A lone tryptophan near the end of the chain marks one edge of this binding site, a largely helical surface of hydrophobic side chains bordered by charged ones. The target is a PadR N-terminal domain-containing transcription regulator, and the binder is a 63-residue minibinder.

Target sequence: MGNSKLYRGSLHTIILKLLEEHGKMYGYEITQKVKEITKGELNITEGALYPALHKLEAEELLDVEIAKVENRLRKYYKLTEKGSIETESKLKELEEYIRNMHTLVNAKWSI

Starting binder: SEEEEDARTMAALAAEDPEKAFNFLFLRTKALSKVAEGEIHLSRKTIERLFRIIYRLLDALKR

Folding the sequences together gives this model.
Amino acid sequence: MGNSKLYRGSLHTIILKLLEEHGKMYGYEITQKVKEITKGELNITEGALYPALHKLEAEELLDVEIAKVENRLRKYYKLTEKGSIETESKLKELEEYIRNMHTLVNAKWSI
Amino acid sequence: SEEEEDARTMAALAAEDPEKAFNFLFLRTKALSKVAEGEIHLSRKTIERLFRIIYRLLDALKR
């Protein structure tokens, strides 16, 4: 399995895992959760978030639901069955990629 | 001022690709590979801080 495939899906994997953990979420909630977890050090922009959500929807890994709650239309995202199945393997692949990069970067200081 | 130079380098990388604003350091950018290949230089302190953030995120996602 090539590292290039894992690298392309990094933001996608984070989105999928958050949806698995928290159920359906609004796009804003996704950005806020990452900000909370990283204590404000990583912030997802709308320009990064929504293209990623669109790609995940096109790959049938998540769905968009529009619901009327208290006379407001709300758009939220949730995993499909396919998305639920693929999330754990994608997280494992992301972890391996990150550890490999950490090793390579640290190796430069060993010489 | 290594931290100031590192901040300018990171900002330049984020500006190359709008999606890099989130993915700047490790997820969707080539920043880490560029560091590993010697193409850009970030201080050891900066790299250690970045991996600390990354592992915090990974740990929270695995709960």
């Amino acid at each position: 399995m090539g590292n290039s495939k894992l690298y392309r899906g990094s933001l996608h994997t984070i989105i999928l895992k958050l949806l698995e953990e928290h159920g359906k979420m609004y796009g804003y909630e996704i950005t806020q959760k990452v900000k909370e977890i990283t204590k404000g050090e990583l912030n997802i922009t709308e320009g990064a978030l929504y293209p990623a959500l669109h790609k995940l929807e096109a790959e049938e890994l998540l769905d968009v639901e529009i619901a009327k709650v208290e006379n407001r239309l709300r758009k939220y995202y949730k995993l499909t069955e396919k998305g639920s199945i693929e999330t754990e393997s994608k997280l494992k692949e992301l972890e391996e990629y990150i550890r490999n990069m950490h090793t390579l970067v640290n190796a430069k200081w060993s010489i | 001022s290594e931290e100031e130079e590192d901040a300018r380098t990171m900002a330049a990388l984020a500006a190359e690709d709008p999606e890099k604003a989130f993915n700047f350091l490790f997820l969707r950018t080539k920043a880490l590979s560029k560091v590993a290949e010697g193409e850009i230089h970030l201080s050891r302190k900066t790299i250690e801080r970045l991996f600390r953030i990354i592992y915090r995120l990974l740990d929270a996602l695995k709960r």

No experiment stands behind these structures or binding outcomes; all are predictions. Each variant carries replacements in the binder and is compared with the incumbent, the best design so far.

## Position 22

What does Phe22Asp do to binding?

Result: It is predicted to impair binding greatly. In the starting design, this loop phenylalanine rests against the target's Leu11, Leu42 and Ile44. The variant cannot be placed reliably, plausibly because a small, charged side chain is a poor substitute while the loop faces that hydrophobic patch.

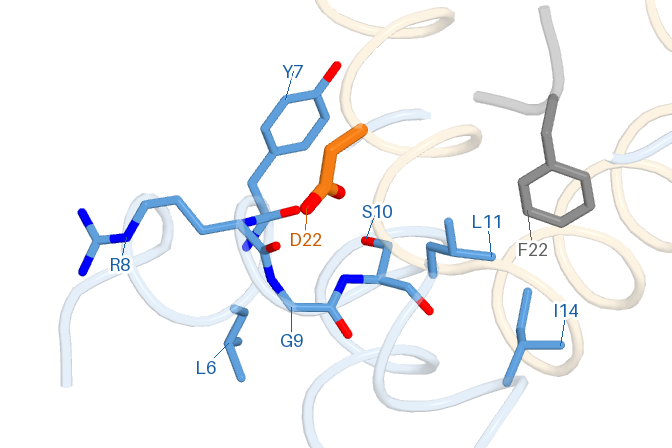
Phe22Asp near target Arg8, Ser10 and Leu11, with the old side chain gray, the new one orange and target residues blue. Each close-up shows one of several predicted models, with close polar atoms joined by dashes; some don't hold up in repeat predictions, and the text doesn't count them.

## Positions 26 and 32

Does Phe26Tyr/Leu32Ile hurt or help?

Result: It hurts, in the prediction. On the binder's second helix, Phe26 contacts target Leu42 and Leu32 contacts target Met101. The variant has no dependable pose. An added hydroxyl or a branch nearer the backbone could upset these hydrophobic fits, but their effects cannot be separated.

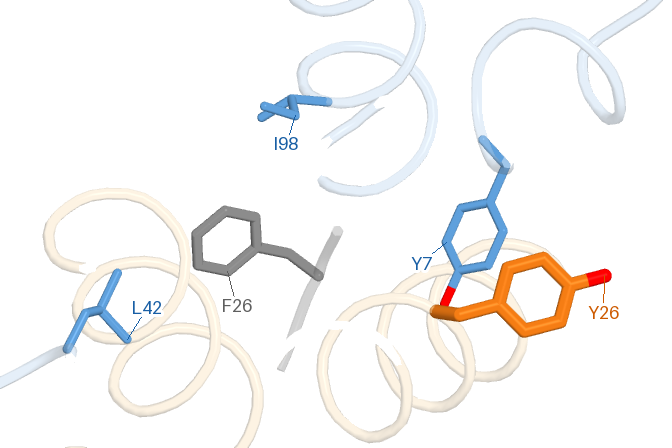
Phe26Tyr with target Tyr7, Leu42 and Ile98.

## Positions 58 and 62

Is Leu58Asp/Lys62Gln expected to increase affinity?

Result: No; a large decrease is expected. On the third helix, Leu58 lies against target Leu94, Glu95 and Ile98, while Lys62 forms a salt bridge with Glu95. The variant's placement is uncertain. Putting an acid beside Glu95 while removing its positive partner probably makes a poor match.

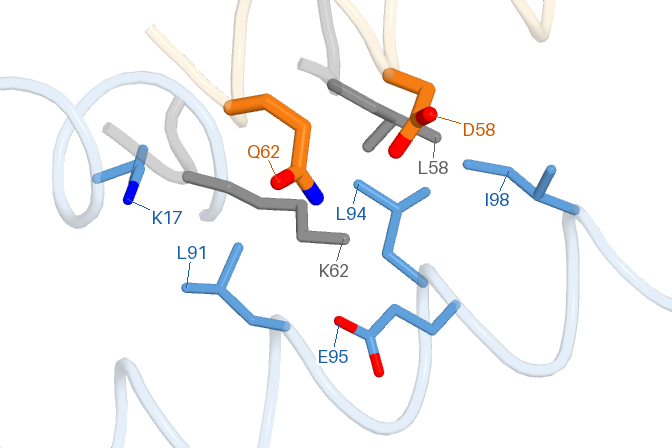
Leu58Asp/Lys62Gln with target Leu94, Glu95 and Ile98.

## Positions 20 and 60

How does binding shift, if at all, with Lys20Tyr/Ala60Gly?

Result: Predicted binding shifts upward, and this variant becomes the incumbent. Neither lysine nor tyrosine at loop position 20 holds a lasting contact, and Gly60 only grazes target Ile37, which Ala60 lay against. Elsewhere, binder Arg56 gains contact with target Ile37, Thr38 and Lys39, while binder Phe22 and Phe26 leave target Leu42. The binder may be settling differently, though neither replacement can be singled out as the cause.

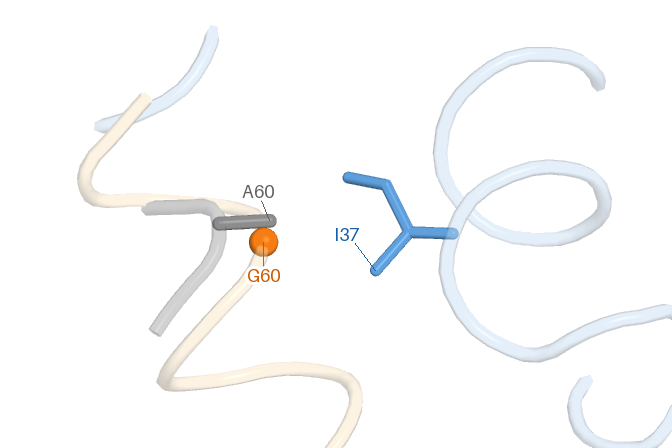
Ala60Gly beside target Ile37.

## Positions 60 and 61

Compared with the incumbent, does Gly60Ser/Leu61Met improve binding?

Result: No, predicted binding declines. The incumbent's Leu61 nestles among target Ile14, Lys17 and Leu18, with Gly60 skimming Ile37. No reliable pose emerges for the variant. Serine may crowd the third helix's approach, or the more flexible methionine may fit less well than leucine.

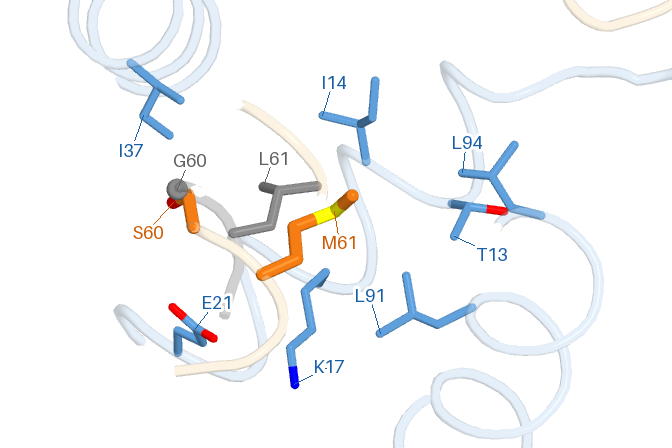
Gly60Ser/Leu61Met with target Ile14, Lys17 and Ile37.

## Positions 30 and 54

Should we worry that Lys30Pro/Ile54Lys might wreck binding?

Result: Yes, binding is predicted to worsen. Binder Lys30 leans on target Tyr7, and binder Ile54 on target Ile98. The variant cannot be positioned with confidence. Either replacement could be responsible: proline tends to break a helix, and lysine brings charge to a hydrophobic contact.

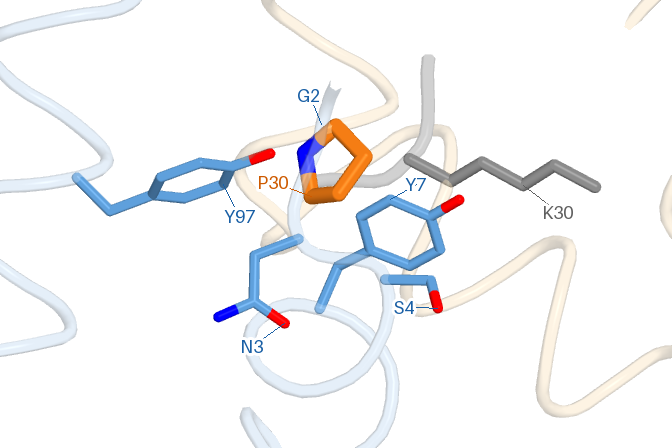
Lys30Pro near target Tyr7 and Tyr97.

## Positions 20 and 58

What effect does Tyr20Phe/Leu58Phe have on binding?

Result: It impairs predicted binding. Position 20 has no lasting contact with either ring. Phe58 keeps the incumbent leucine's contacts with target Glu95 and Ile98 and also reaches Leu91 and Leu94. The contacts do not explain the decline; touching more of the target need not mean fitting it better.

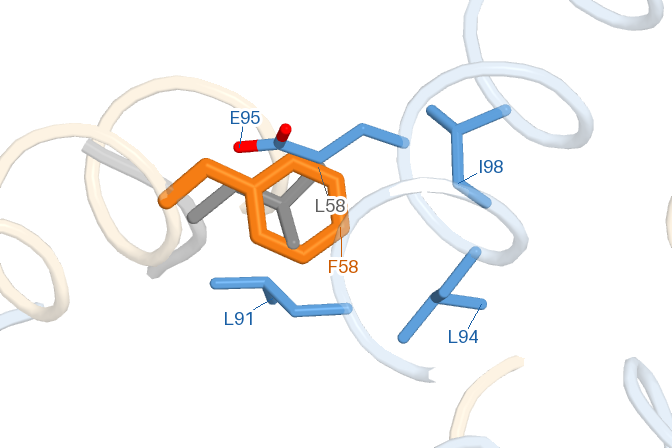
Leu58Phe with target Leu91, Leu94, Glu95 and Ile98.

## Position 51

Does Phe51Tyr help or hurt?

Result: It is predicted to hurt badly. Phe51, on the third helix, sits among target Ile98, Met101, His102 and Val105. Adding just a hydroxyl leaves the binder without a trustworthy pose, which suggests that this mostly hydrophobic pocket tolerates polar atoms poorly.

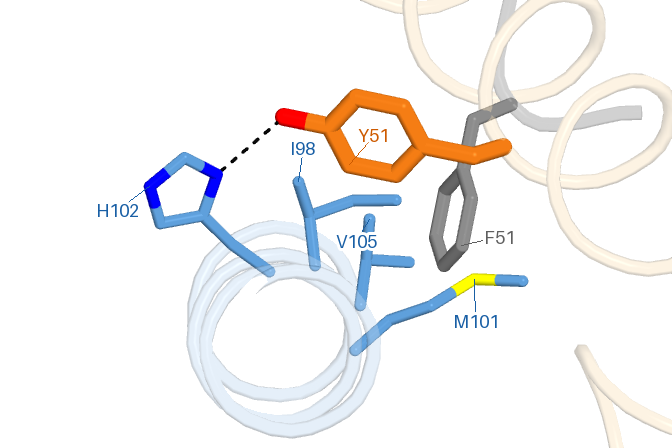
Phe51Tyr with target Ile98, Met101, His102 and Val105.

## Positions 17 and 52

Should Asp17Lys/Arg52Tyr raise affinity?

Result: No; a decrease is expected. Two salt bridges disappear, from binder Asp17 to target Arg8 and from binder Arg52 to target Glu41, and neither new residue finds a stable partner. Gains elsewhere, including a hydrogen bond from binder Asn23 to the backbone of target Asn43, apparently fail to compensate.

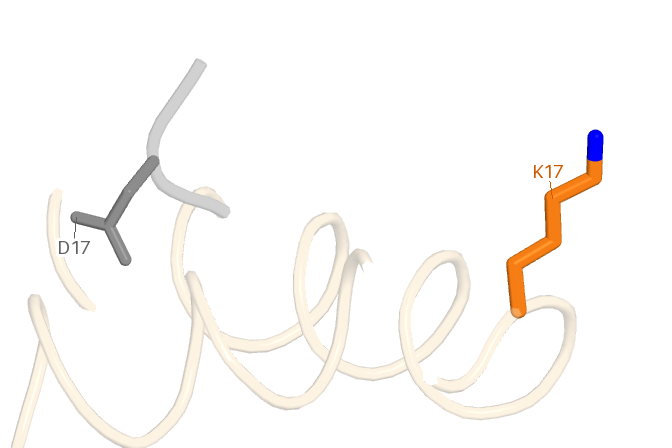
Asp17Lys, with no target residue near enough to be drawn.

## Position 51 again

Which way does binding move with Phe51His?

Result: Sharply downward, in the prediction. Histidine offers a smaller, polar ring where phenylalanine meets target Ile98, Met101, His102 and Val105, and no dependable pose results. Together with the tyrosine variant, this suggests that the pocket needs a nonpolar side chain and that aromatic character alone is insufficient.

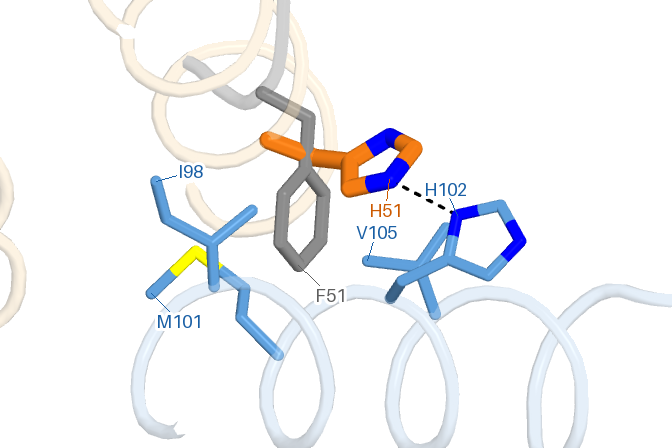
Phe51His with target Ile98, Met101, His102 and Val105.

## Positions 29 and 49

Does Thr29Ile/Arg49Lys bind better than the incumbent?

Result: Yes, predicted binding improves greatly, and both replacements are carried forward. On the second helix, Thr29 touches only target Tyr7, whereas Ile29 also reaches Tyr97 and Ile98. Position 49 just brushes target Glu41 with either side chain, and binder Ile47 loses target Val105. Isoleucine plausibly suits its nonpolar surroundings better than threonine, but the gain belongs to the pair.

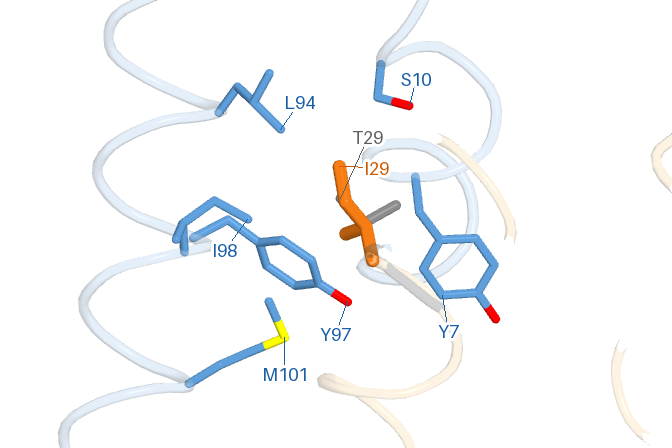
Thr29Ile with target Tyr7, Tyr97 and Ile98.

## Positions 17 and 37

Is there reason to fear for binding with Asp17Glu/Glu37Lys?

Result: Yes, binding is predicted to weaken. Glu17 preserves the loop's salt bridge with target Arg8. On the second helix, Glu37 lightly touches target Asn3 and Lys108, while Lys37 grazes only Lys108. Repulsion between the lysines is possible, but such faint contacts leave the cause unclear.

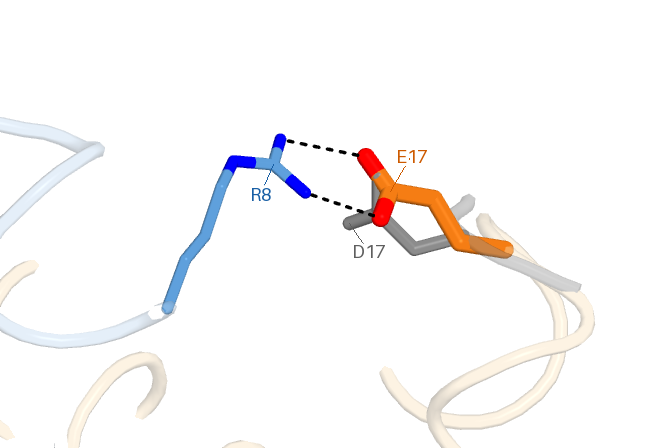
Asp17Glu with target Arg8.

## Positions 26 and 57

How does Phe26Leu/Leu57Phe affect binding?

Result: It is expected to impair binding severely. Phe26 by now lies against target Tyr7 and Arg8, and leucine keeps only Tyr7. Phe57 adds target Val34, Ile37 and Leu42 to the Ile14 and Thr38 that Leu57 touches. Despite other gains along the third helix, binder Phe24 loses target Thr45, and binder Leu25 loses Ser10 and Leu11. Redistributing bulk may pull the start of the second helix out of place.

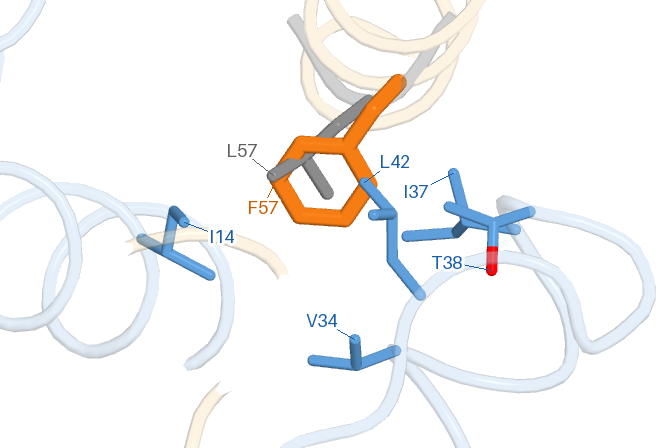
Leu57Phe with target Ile14, Val34, Ile37, Thr38 and Leu42.

## Position 24

Is Phe24Glu a help or a hindrance?

Result: A large hindrance, by prediction. Phe24 rests on target Thr45, while Glu24 finds no lasting partner and the binder changes pose. Binder Glu19 gains a salt bridge with target Lys33, but Asp17 and Tyr20 lose target Arg8, and Phe22 loses its backbone hydrogen bond to Thr45. In this incumbent, the ring seems to help hold the neighboring loop in position.

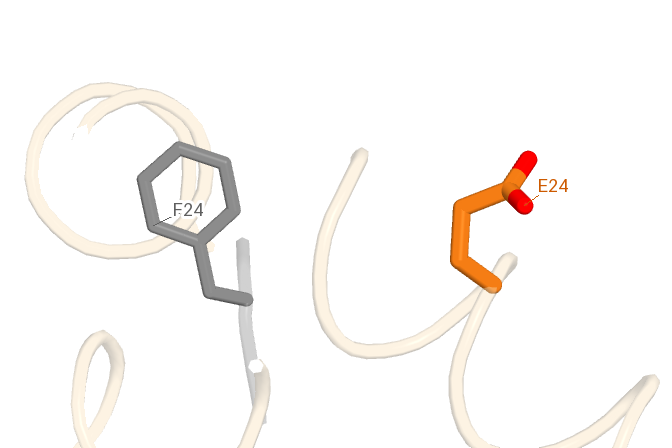
Phe24Glu, with no target residue near enough to be drawn.

## Position 22 again

Is Phe22Asp expected to increase the present incumbent's affinity?

Result: Yes, an increase is expected, and the variant takes over. Here Phe22's contact is a backbone hydrogen bond to target Thr45, with the ring no longer on the hydrophobic patch it first occupied. Aspartate keeps that bond and adds another to Thr45. The replacement that was so damaging in the starting design probably helps now because its surroundings have changed.

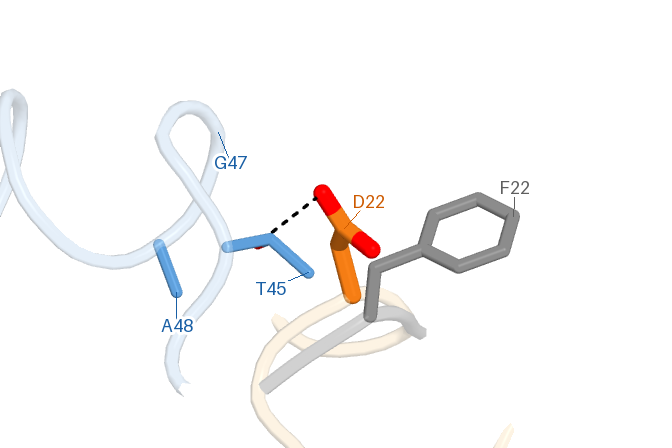
Phe22Asp with target Thr45, Gly47 and Ala48.

## Positions 29 and 60

Does binding shift with Ile29Gln/Gly60Ala?

Result: Predicted binding shifts far downward, and the pose becomes uncertain. Glutamine puts a polar amide where Ile29 meets target Tyr7, Tyr97 and Ile98, while alanine restores a methyl group beside target Ile37. Both undo features of earlier gains, so either could contribute.

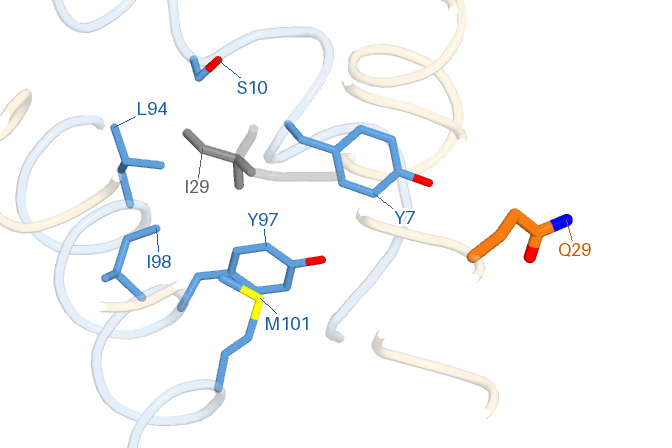
Ile29Gln with target Tyr7, Tyr97 and Ile98.

## Positions 25 and 48

Is Leu25Glu/Glu48Asp an improvement on the incumbent?

Result: No, predicted binding declines steeply. Leu25, on the second helix, contacts target Ser10, Leu11, Ile14 and Leu42; glutamate retains only the last two and brings charge among them. On the third helix, the shorter Asp48 loses Glu48's contact with target Trp109. These changes seem to outweigh binder Asp22's new contacts with target Gly47 and Ala48.

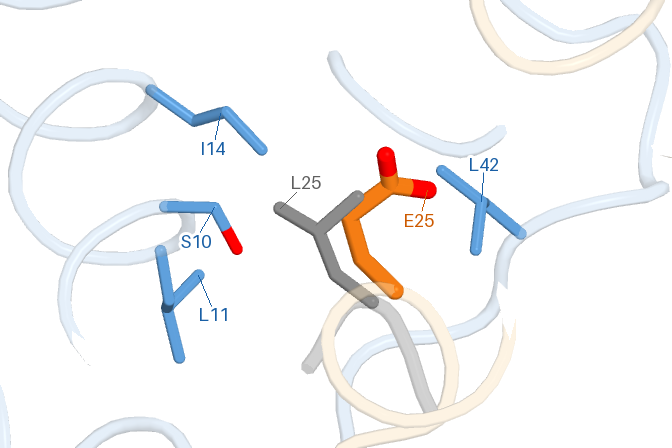
Leu25Glu with target Ser10, Leu11, Ile14 and Leu42.

## Positions 24 and 62

Should we be concerned that Phe24Glu/Lys62Arg might spoil binding?

Result: No, it is predicted to enhance binding, and both replacements are kept. Glu24 trades the ring's contact with target Thr45 for a hydrogen bond to the backbone of Asn43. Arg62 retains lysine's salt bridge with target Glu95, adds one with Glu88 and touches Leu91, although it nears the like-charged Lys17. Binder Arg28 also gains target Leu42. Phe24Glu alone fared very poorly earlier, so Asp22 or Arg62 may be what makes it acceptable here.

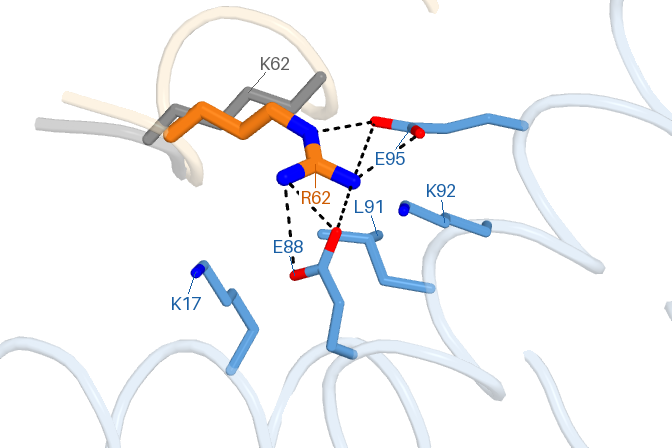
Lys62Arg with target Lys17, Glu88, Leu91 and Glu95.

## What this target wants

The best design carries Lys20Tyr/Phe22Asp/Phe24Glu/Thr29Ile/Arg49Lys/Ala60Gly/Lys62Arg. It is predicted to bind far better than the starting design, with a confidently modelled interface.

Final binder: SEEEEDARTMAALAAEDPEYADNELFLRIKALSKVAEGEIHLSRKTIEKLFRIIYRLLDGLRR

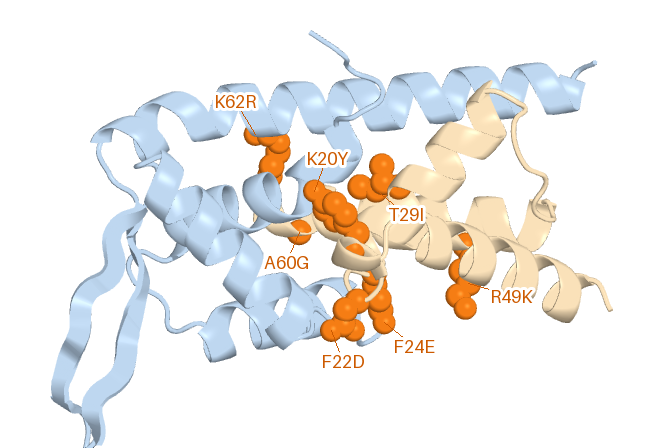
The final complex, with the target pale blue, the binder pale orange and side chains that differ from the start as orange spheres.

The predictions favor a hydrophobic center on the binder's second and third helices. The clearest requirement is Phe51, against target Ile98, Met101, His102 and Val105. Paired replacements also support Ile29 against target Tyr7, Tyr97 and Ile98, Phe26 beside Tyr7 and Arg8, Ile54 and Leu58 against Ile98, and Leu25, Leu57 and Leu61 around Ile14. Glycine is favored at binder position 60, though it is never tested alone.

Around that center, the predictions favor matched polar partners: binder Asp17 for target Arg8, Arg52 for target Glu41, and Arg62 for target Glu88 and Glu95. Binder Asp22 and Glu24 supply hydrogen bonds to the target loop bearing Asn43 and Thr45, but each fares well only in a later design, so neither should be assumed to transfer.

The predictions disfavor polar rings at binder position 51. With the less certain evidence of paired replacements, they also disfavor charge at 25, 54 or 58, proline at 30, and phenylalanine at 57 or 58, even where the larger ring touches more of the target.